Reviewing an antibody interface with bacterial methylenetetrahydrofolate reductase

This site on bacterial methylenetetrahydrofolate reductase poses a problem of mixed chemistry. Its helices and loops set acidic and basic side chains among prolines, alanines, leucines and a tryptophan, so a binder must cover nonpolar surface while leaving charged groups with partners or water.

The target sequence is: MVARLNSGQDLGGSPIGTAAAFSIGVGANPVAVDPERERSRFRWKVEAGAEWAITQPVFDAEALFRFLDFAEPFGIPVLAGIWPLRSLRNAEFMAHEVPGVFVPPAILARMGRWTAAEDQVKEGLAIAQELVAAVRPRVKGLQIAAPLGQVDLLEDLLGAAKGGA

The starting antibody Fv is: VH: QVQLVQSGAEVKKPGSSVKVSCKASGYTFPIYYDNWVRQAPGQGLEWMGEIVTALDRLYYNEKFKAKATITADKSTSTAYMELSSLRSEDTAVYYCARIEYIAAGMKDYWGQGTTVTVSS VL: DIQMTQSPSSLSASVGDRVTITCRASQDISKHLNWYQQKPGKAPKLLIYYASVLQSGVPSRFSGSGSGTDFTFTISSLQPEDIATYFCQQLKGNPITFGGGTKVEIK

Predicted complex (target, then binder):
Amino acid sequence: MVARLNSGQDLGGSPIGTAAAFSIGVGANPVAVDPERERSRFRWKVEAGAEWAITQPVFDAEALFRFLDFAEPFGIPVLAGIWPLRSLRNAEFMAHEVPGVFVPPAILARMGRWTAAEDQVKEGLAIAQELVAAVRPRVKGLQIAAPLGQVDLLEDLLGAAKGGA
Amino acid sequence: QVQLVQSGAEVKKPGSSVKVSCKASGYTFPIYYDNWVRQAPGQGLEWMGEIVTALDRLYYNEKFKAKATITADKSTSTAYMELSSLRSEDTAVYYCARIEYIAAGMKDYWGQGTTVTVSS
Amino acid sequence: DIQMTQSPSSLSASVGDRVTITCRASQDISKHLNWYQQKPGKAPKLLIYYASVLQSGVPSRFSGSGSGTDFTFTISSLQPEDIATYFCQQLKGNPITFGGGTKVEIK
Repeated sequence: MVARLNSGQDLGGSPIGTAAAFSIGVGANPVAVDPERERSRFRWKVEAGAEWAITQPVFDAEALFRFLDFAEPFGIPVLAGIWPLRSLRNAEFMAHEVPGVFVPPAILARMGRWTAAEDQVKEGLAIAQELVAAVRPRVKGLQIAAPLGQVDLLEDLLGAAKGGA
Repeated sequence: QVQLVQSGAEVKKPGSSVKVSCKASGYTFPIYYDNWVRQAPGQGLEWMGEIVTALDRLYYNEKFKAKATITADKSTSTAYMELSSLRSEDTAVYYCARIEYIAAGMKDYWGQGTTVTVSS
Repeated sequence: DIQMTQSPSSLSASVGDRVTITCRASQDISKHLNWYQQKPGKAPKLLIYYASVLQSGVPSRFSGSGSGTDFTFTISSLQPEDIATYFCQQLKGNPITFGGGTKVEIK
């Protein structure tokens, strides 16, 4: 079991040379369809040895805060997943095709204001920057997913995470 | 709550210009969308343009691009629209409206309207 | 420009009646449609955004539906304070455009 390997011993209790430092991370879903089931699953994961959690992509900071209030007594760090939307089509895919992700209608409306791809990318970055600013005081870190070939977008978002408030 | 207060009613002669102000007060998000909408007497609503100062974007309805100049002063939280070469058909109520997108919703805030009357 | 054809242009109904207003877009706008209420001498007020999402603080008797080109706004039980002109607005294309409005009166 992973917890015994983190102690520098194999499953039988024998030393395995240099101690392997494994960190047990788990996923969490602040907007799960069944919140009580998700909370029960999170409790079991922590009891099984989870040392940190990363959320599904956050598009609703208040939903995240309610989850963090529930998770606080367990004492493990929670990292917020941040997914910069790059287009209306990308936002709709996240909203309709990705299980466990909730994209508020207001975000879909906001992304749909623009037809030009460049404007949609700028809007998606703005949304991500707002979410980073809102959640940063309550989480131990951010997991930021940048689309391949979007280095300038990632640099802008990392600037907001490092210097923003 | 954001509150938008517009400059007062104006009576203008044909050929002159007018500058309508829209001052925002109260809490606002860092990114907001200031719109101008006109309503001629007994008519519906026409969108004139949008300025998004935080994103350095300014868009006009092409119908009004030669008539209207939309600007903003972020330091005073005031948006402006200047109408040039006024004609009688420019007689209308001019509204400013601020749109804010909150991750869980959308809020709209409207000024009280500024009546511009163009008559000789 | 995306033209919004709104009907009827006016209607009269009794308190408690169900009121239905429609908008048709000249091209597919998905769900990028809002509904506004404007009382005489007042600025418009957003009631519904994204075709069907009720704005915070708006009574539940108001609702919206539709996608693509055909949209419906409904007042399930008309109240005296609902006397107003109602406008749809599309936000999919530039310029943003409004429907012609529907004046709702009490009989």

Every structure and outcome here comes from computation, and none from measurement. Numbering runs sequentially along each chain, and each variant is compared with the parent sequence, meaning the best design so far.

If you make heavy-chain Y59R in this binder, predicted binding to the target goes up. In CDR-H2, the tyrosine lies against target Trp114 and hydrogen-bonds to target Asp119. Arginine keeps the tryptophan contact and bonds instead to the backbone of target Arg113, while heavy-chain Tyr33 and Tyr101 gain contact with that residue and light-chain Leu91 loses it. These gains appear to outweigh bringing two positive charges together. The edit is carried forward.

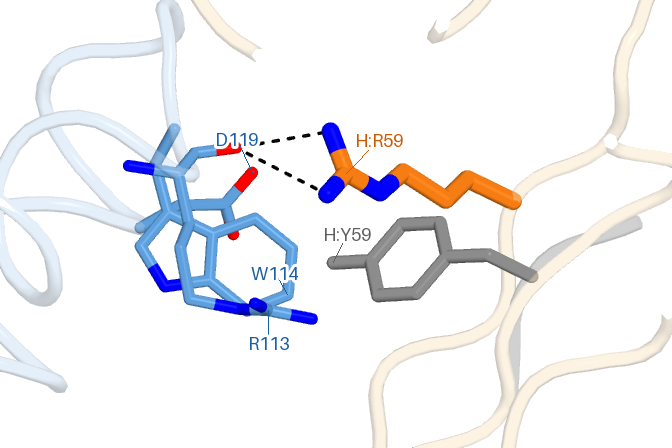
Heavy-chain Y59R, with the old side chain in gray, the new one in orange, and target Arg113, Trp114 and Asp119 in blue. Each close-up shows one of several predicted models, with close polar atoms joined by dashes; the text goes by what most predictions agree on, which may be fewer bonds.

The variant with heavy-chain R59Q/light-chain K92Y probably binds the target worse, as modelled. Glutamine still meets target Trp114 but lacks the backbone bond to target Arg113. In CDR-L3, lysine and tyrosine alike only graze the target. The lost bond is a plausible cause, though the edits are not separated.

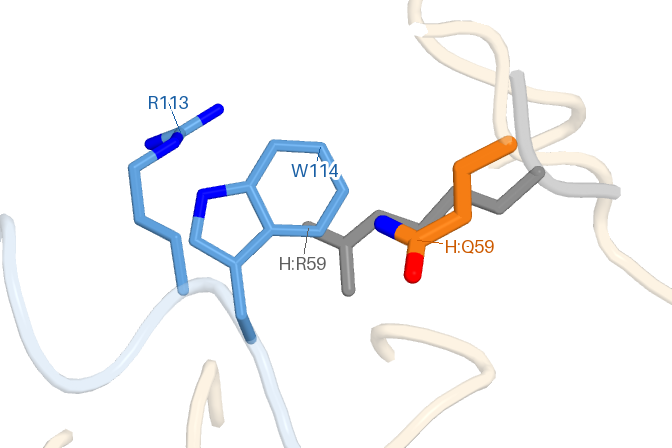
Heavy-chain R59Q beside target Arg113 and Trp114.

Light-chain S30A against the parent sequence is a tie in predicted binding. This CDR-L1 serine only brushes target Glu92, and alanine makes no lasting contact, so the hydroxyl seems to contribute little. Serine stays.

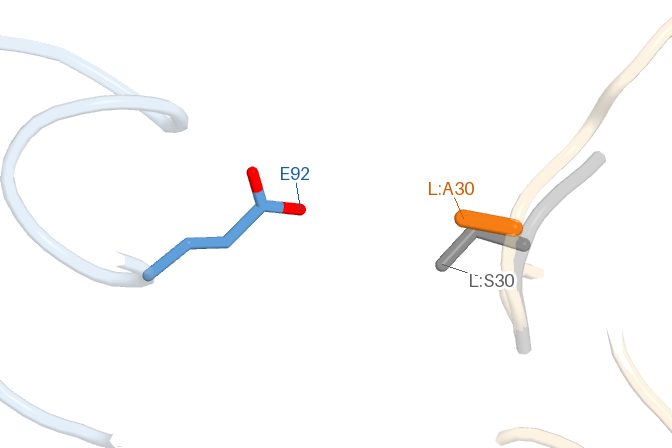
Light-chain S30A beside target Glu92.

All told, the light-chain Y49V variant is predicted to bind the target far more weakly. This framework tyrosine rests on target Ala106, which a short, branched valine may be unable to reach. The variant's modelled placement is unreliable, however, so that explanation is tentative.

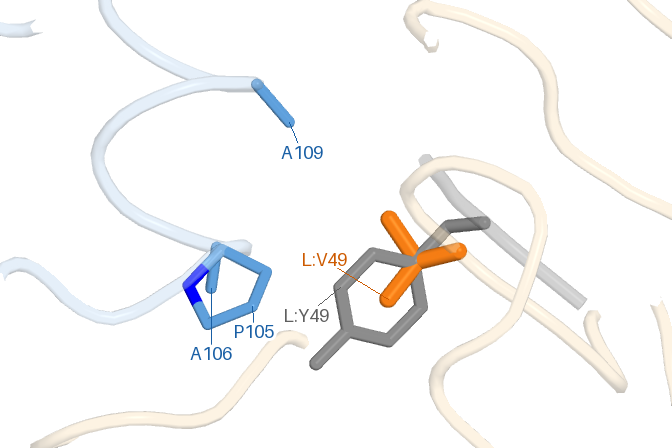
Light-chain Y49V with target Pro105, Ala106 and Ala109.

The affinity of the heavy-chain F29S/light-chain H32F variant is estimated to be higher than that of the parent sequence. In CDR-H1, serine gives up the phenylalanine's contact with target Glu130. In CDR-L1, histidine touches target Leu88, whereas phenylalanine covers target Leu88, Ala109 and Gly112. A nonpolar ring plausibly suits that patch, although this variant alone cannot assign the credit. Both edits are carried forward.

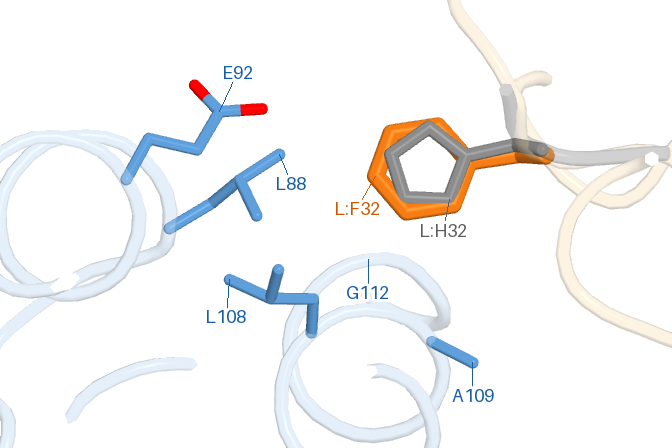
Light-chain H32F with target Leu88, Glu92, Leu108, Ala109 and Gly112.

If you make heavy-chain V52S, computed binding goes down. The CDR-H2 valine sits against target Trp114, while serine has no stable partner on the target, and heavy-chain Tyr33 also loses its packing against target Glu123. A small hydroxyl is probably a poor substitute for methyl groups beside the indole ring.

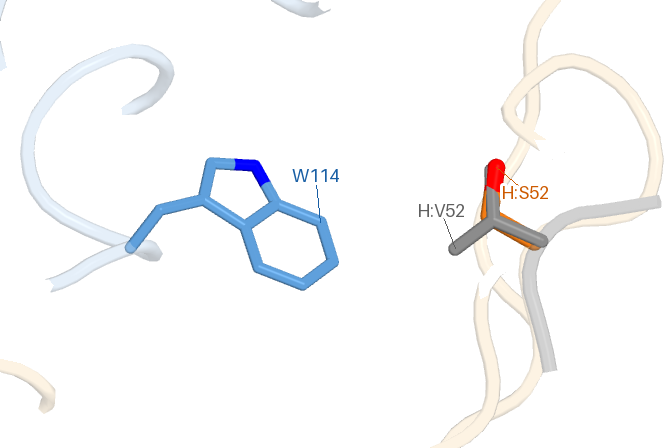
Heavy-chain V52S beside target Trp114.

The heavy-chain R59L/light-chain L91F variant is expected to bind about as well as the parent sequence. Leucine keeps contact with target Trp114, dropping both the backbone bond and the like-charge approach to target Arg113. Heavy-chain Tyr33, Val52 and Tyr101 also lose some packing. In CDR-L3, phenylalanine settles against target Ala109 and Arg113, where leucine made only glancing contact with the target. Gains and losses may cancel, and neither edit is kept.

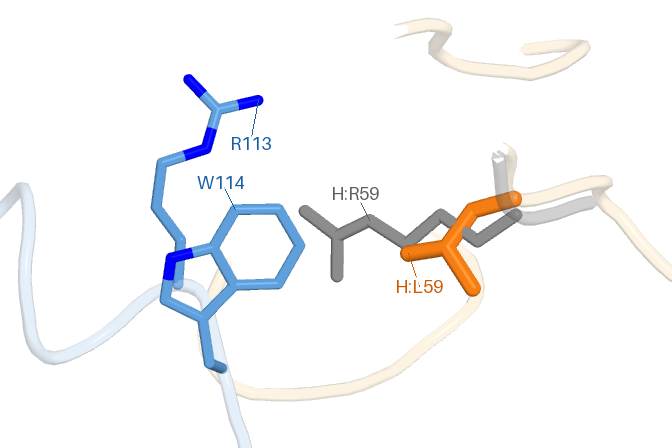
Heavy-chain R59L beside target Arg113 and Trp114.

Heavy-chain I31T against the parent sequence gives the predicted advantage to the variant. In CDR-H1, isoleucine lies against target Ala126 and Glu130, whereas threonine hydrogen-bonds to that glutamate. Heavy-chain Pro30 now meets target Glu130 too, and heavy-chain Leu55 reaches target Trp114 and Lys122. A compact hydroxyl-bearing side chain seems to suit the carboxylate better than a hydrocarbon does. The edit is carried forward.

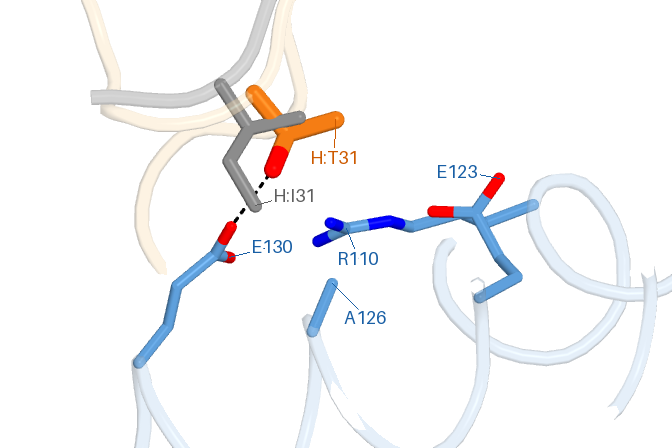
Heavy-chain I31T with target Arg110, Glu123, Ala126 and Glu130.

All told, the heavy-chain T31H variant binds more weakly in the prediction. Histidine hydrogen-bonds to target Arg110 and Glu123, but merely leans on target Glu130, threonine's bonding partner. Heavy-chain Pro30 and Tyr33 lose their packing against target Glu130 and Glu123, respectively. The larger ring may unsettle its neighbors by more than its new bonds repay.

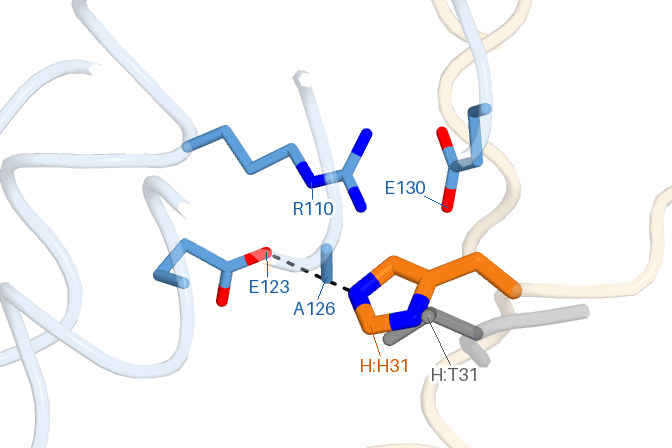
Heavy-chain T31H with target Arg110, Glu123, Ala126 and Glu130.

The heavy-chain A103D variant's affinity is estimated to be close to that of the parent sequence. The CDR-H3 alanine skims target Glu62, and aspartate puts a negative charge near it. Water may screen the repulsion at this lightly engaged position. Alanine stays.

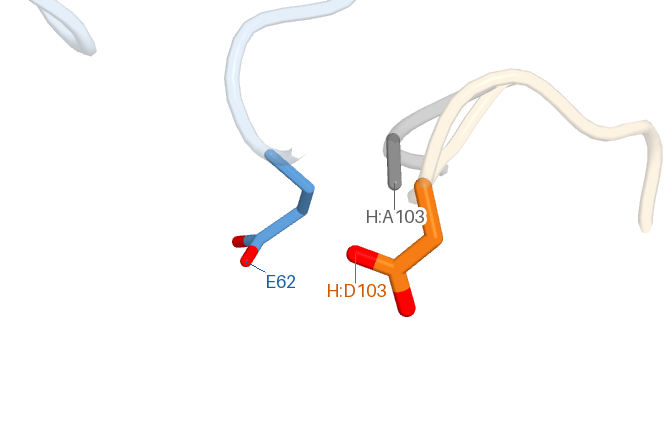
Heavy-chain A103D beside target Glu62.

If you make heavy-chain T31K, predicted binding drops sharply. Despite its opposite charge, lysine only rests against target Glu130, with no salt bridge to replace threonine's hydrogen bond. Heavy-chain Pro30 loses its contact with that glutamate, and heavy-chain Tyr101 its hydrogen bond to target Arg113. As with histidine, the side chain is probably too large for the arrangement threonine allows.

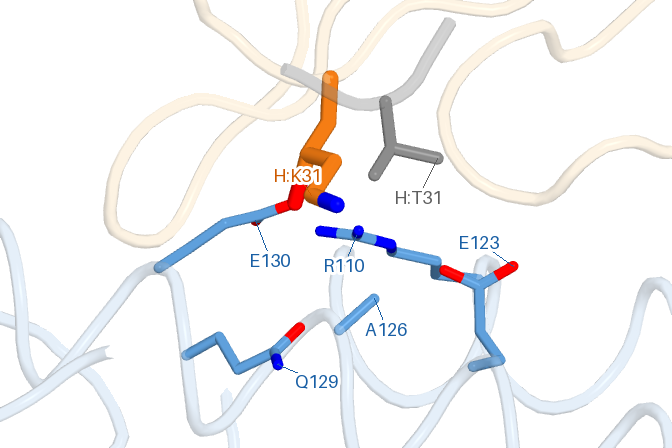
Heavy-chain T31K with target Arg110, Glu123, Ala126, Gln129 and Glu130.

The heavy-chain R59Y/light-chain F32H variant, which restores two starting residues, probably binds worse, as modelled. Tyrosine regains the bond to target Asp119 at the expense of the one to the target Arg113 backbone, and histidine keeps target Ala109 and Gly112 but loses Leu88. Light-chain Ile96 gains contact with target Arg113, while heavy-chain Tyr33, Arg57 and Tyr101 lose interactions with target Arg113 or Trp114. This agrees with the earlier gains without showing which reversal costs more.

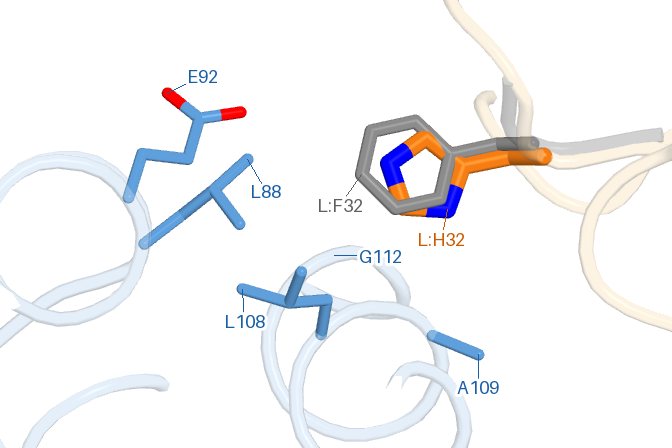
Light-chain F32H with target Leu88, Glu92, Leu108, Ala109 and Gly112.

Heavy-chain S29F against the parent sequence comes out level in computed binding. Neither residue holds a steady contact with the target here, and serine stays. This suggests that light-chain H32F supplied the gain in the earlier paired edit, although nearby heavy-chain position 31 has changed since.

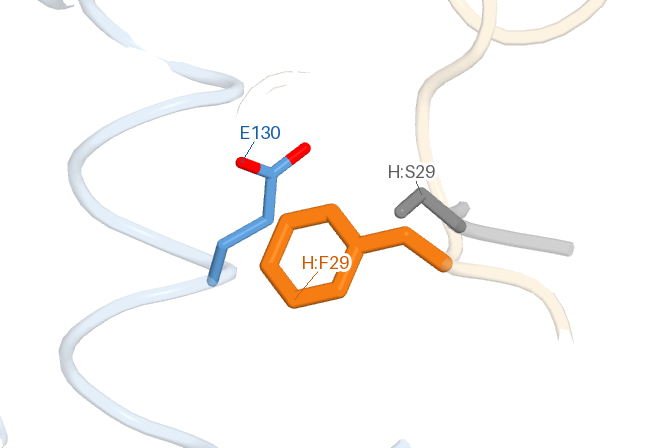
Heavy-chain S29F with target Glu130.

All told, the light-chain Y50N variant is predicted to bind more weakly. The CDR-L2 tyrosine spans target Pro105, Leu108 and Ala109, and asparagine trades that coverage for a hydrogen bond to the proline's backbone. Light-chain Phe32 and Tyr49 pick up target Leu108 and Pro105, respectively, but apparently cannot make up for the missing ring.

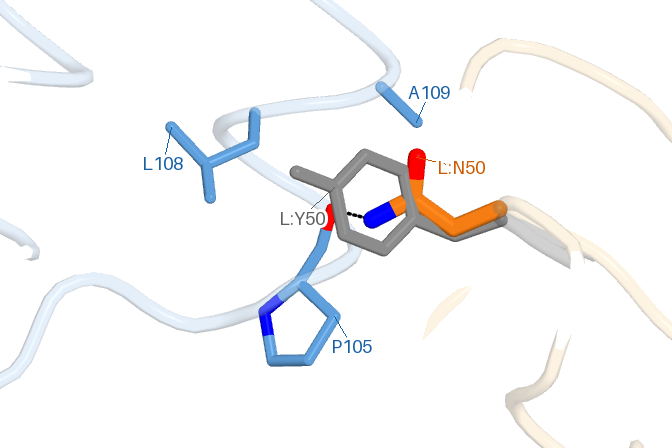
Light-chain Y50N with target Pro105, Leu108 and Ala109.

The best design overall carries heavy-chain F29S/I31T/Y59R and light-chain H32F. It is predicted to bind far better than the starting design, and its interface is modelled with confidence.

Its sequence is: VH: QVQLVQSGAEVKKPGSSVKVSCKASGYTSPTYYDNWVRQAPGQGLEWMGEIVTALDRLRYNEKFKAKATITADKSTSTAYMELSSLRSEDTAVYYCARIEYIAAGMKDYWGQGTTVTVSS VL: DIQMTQSPSSLSASVGDRVTITCRASQDISKFLNWYQQKPGKAPKLLIYYASVLQSGVPSRFSGSGSGTDFTFTISSLQPEDIATYFCQQLKGNPITFGGGTKVEIK

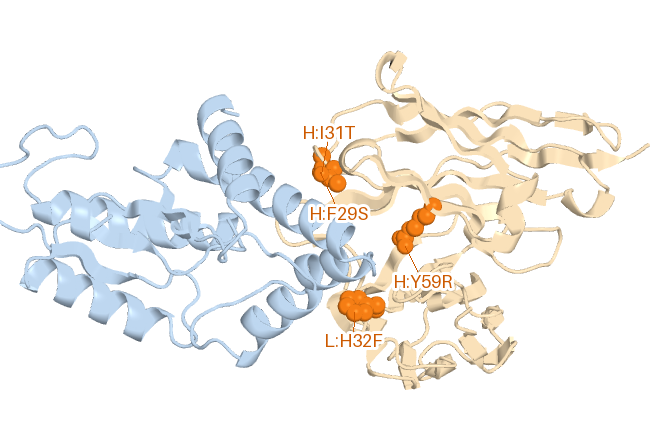
The final complex, with the target in pale blue, the binder in pale orange, and side chains that differ from the start as orange spheres.

The predictions favor aromatic cover for the target's nonpolar patch, with light-chain Phe32, Tyr49 and Tyr50 spread over target Leu88, Pro105, Ala106, Leu108 and Ala109. Around target Arg113 and Trp114, they favor nonpolar heavy-chain Val52 and a backbone hydrogen bond from heavy-chain Arg59, though leucine there ties when paired with light-chain Phe91. At target Glu130, they favor a small hydrogen-bond donor, heavy-chain Thr31. Heavy-chain Tyr33, Glu50, Arg57 and Tyr101 supply the modelled polar network with target Arg110, Arg113, Asp119 and Glu123, but no variant tests them.

The edits to avoid, on these predictions, are those that shrink the light-chain tyrosines, make heavy-chain position 52 small and polar, or put a long or bulky residue at heavy-chain position 31, even one of complementary charge. Heavy-chain positions 29 and 103 and light-chain position 30 appear indifferent to the substitutions tried.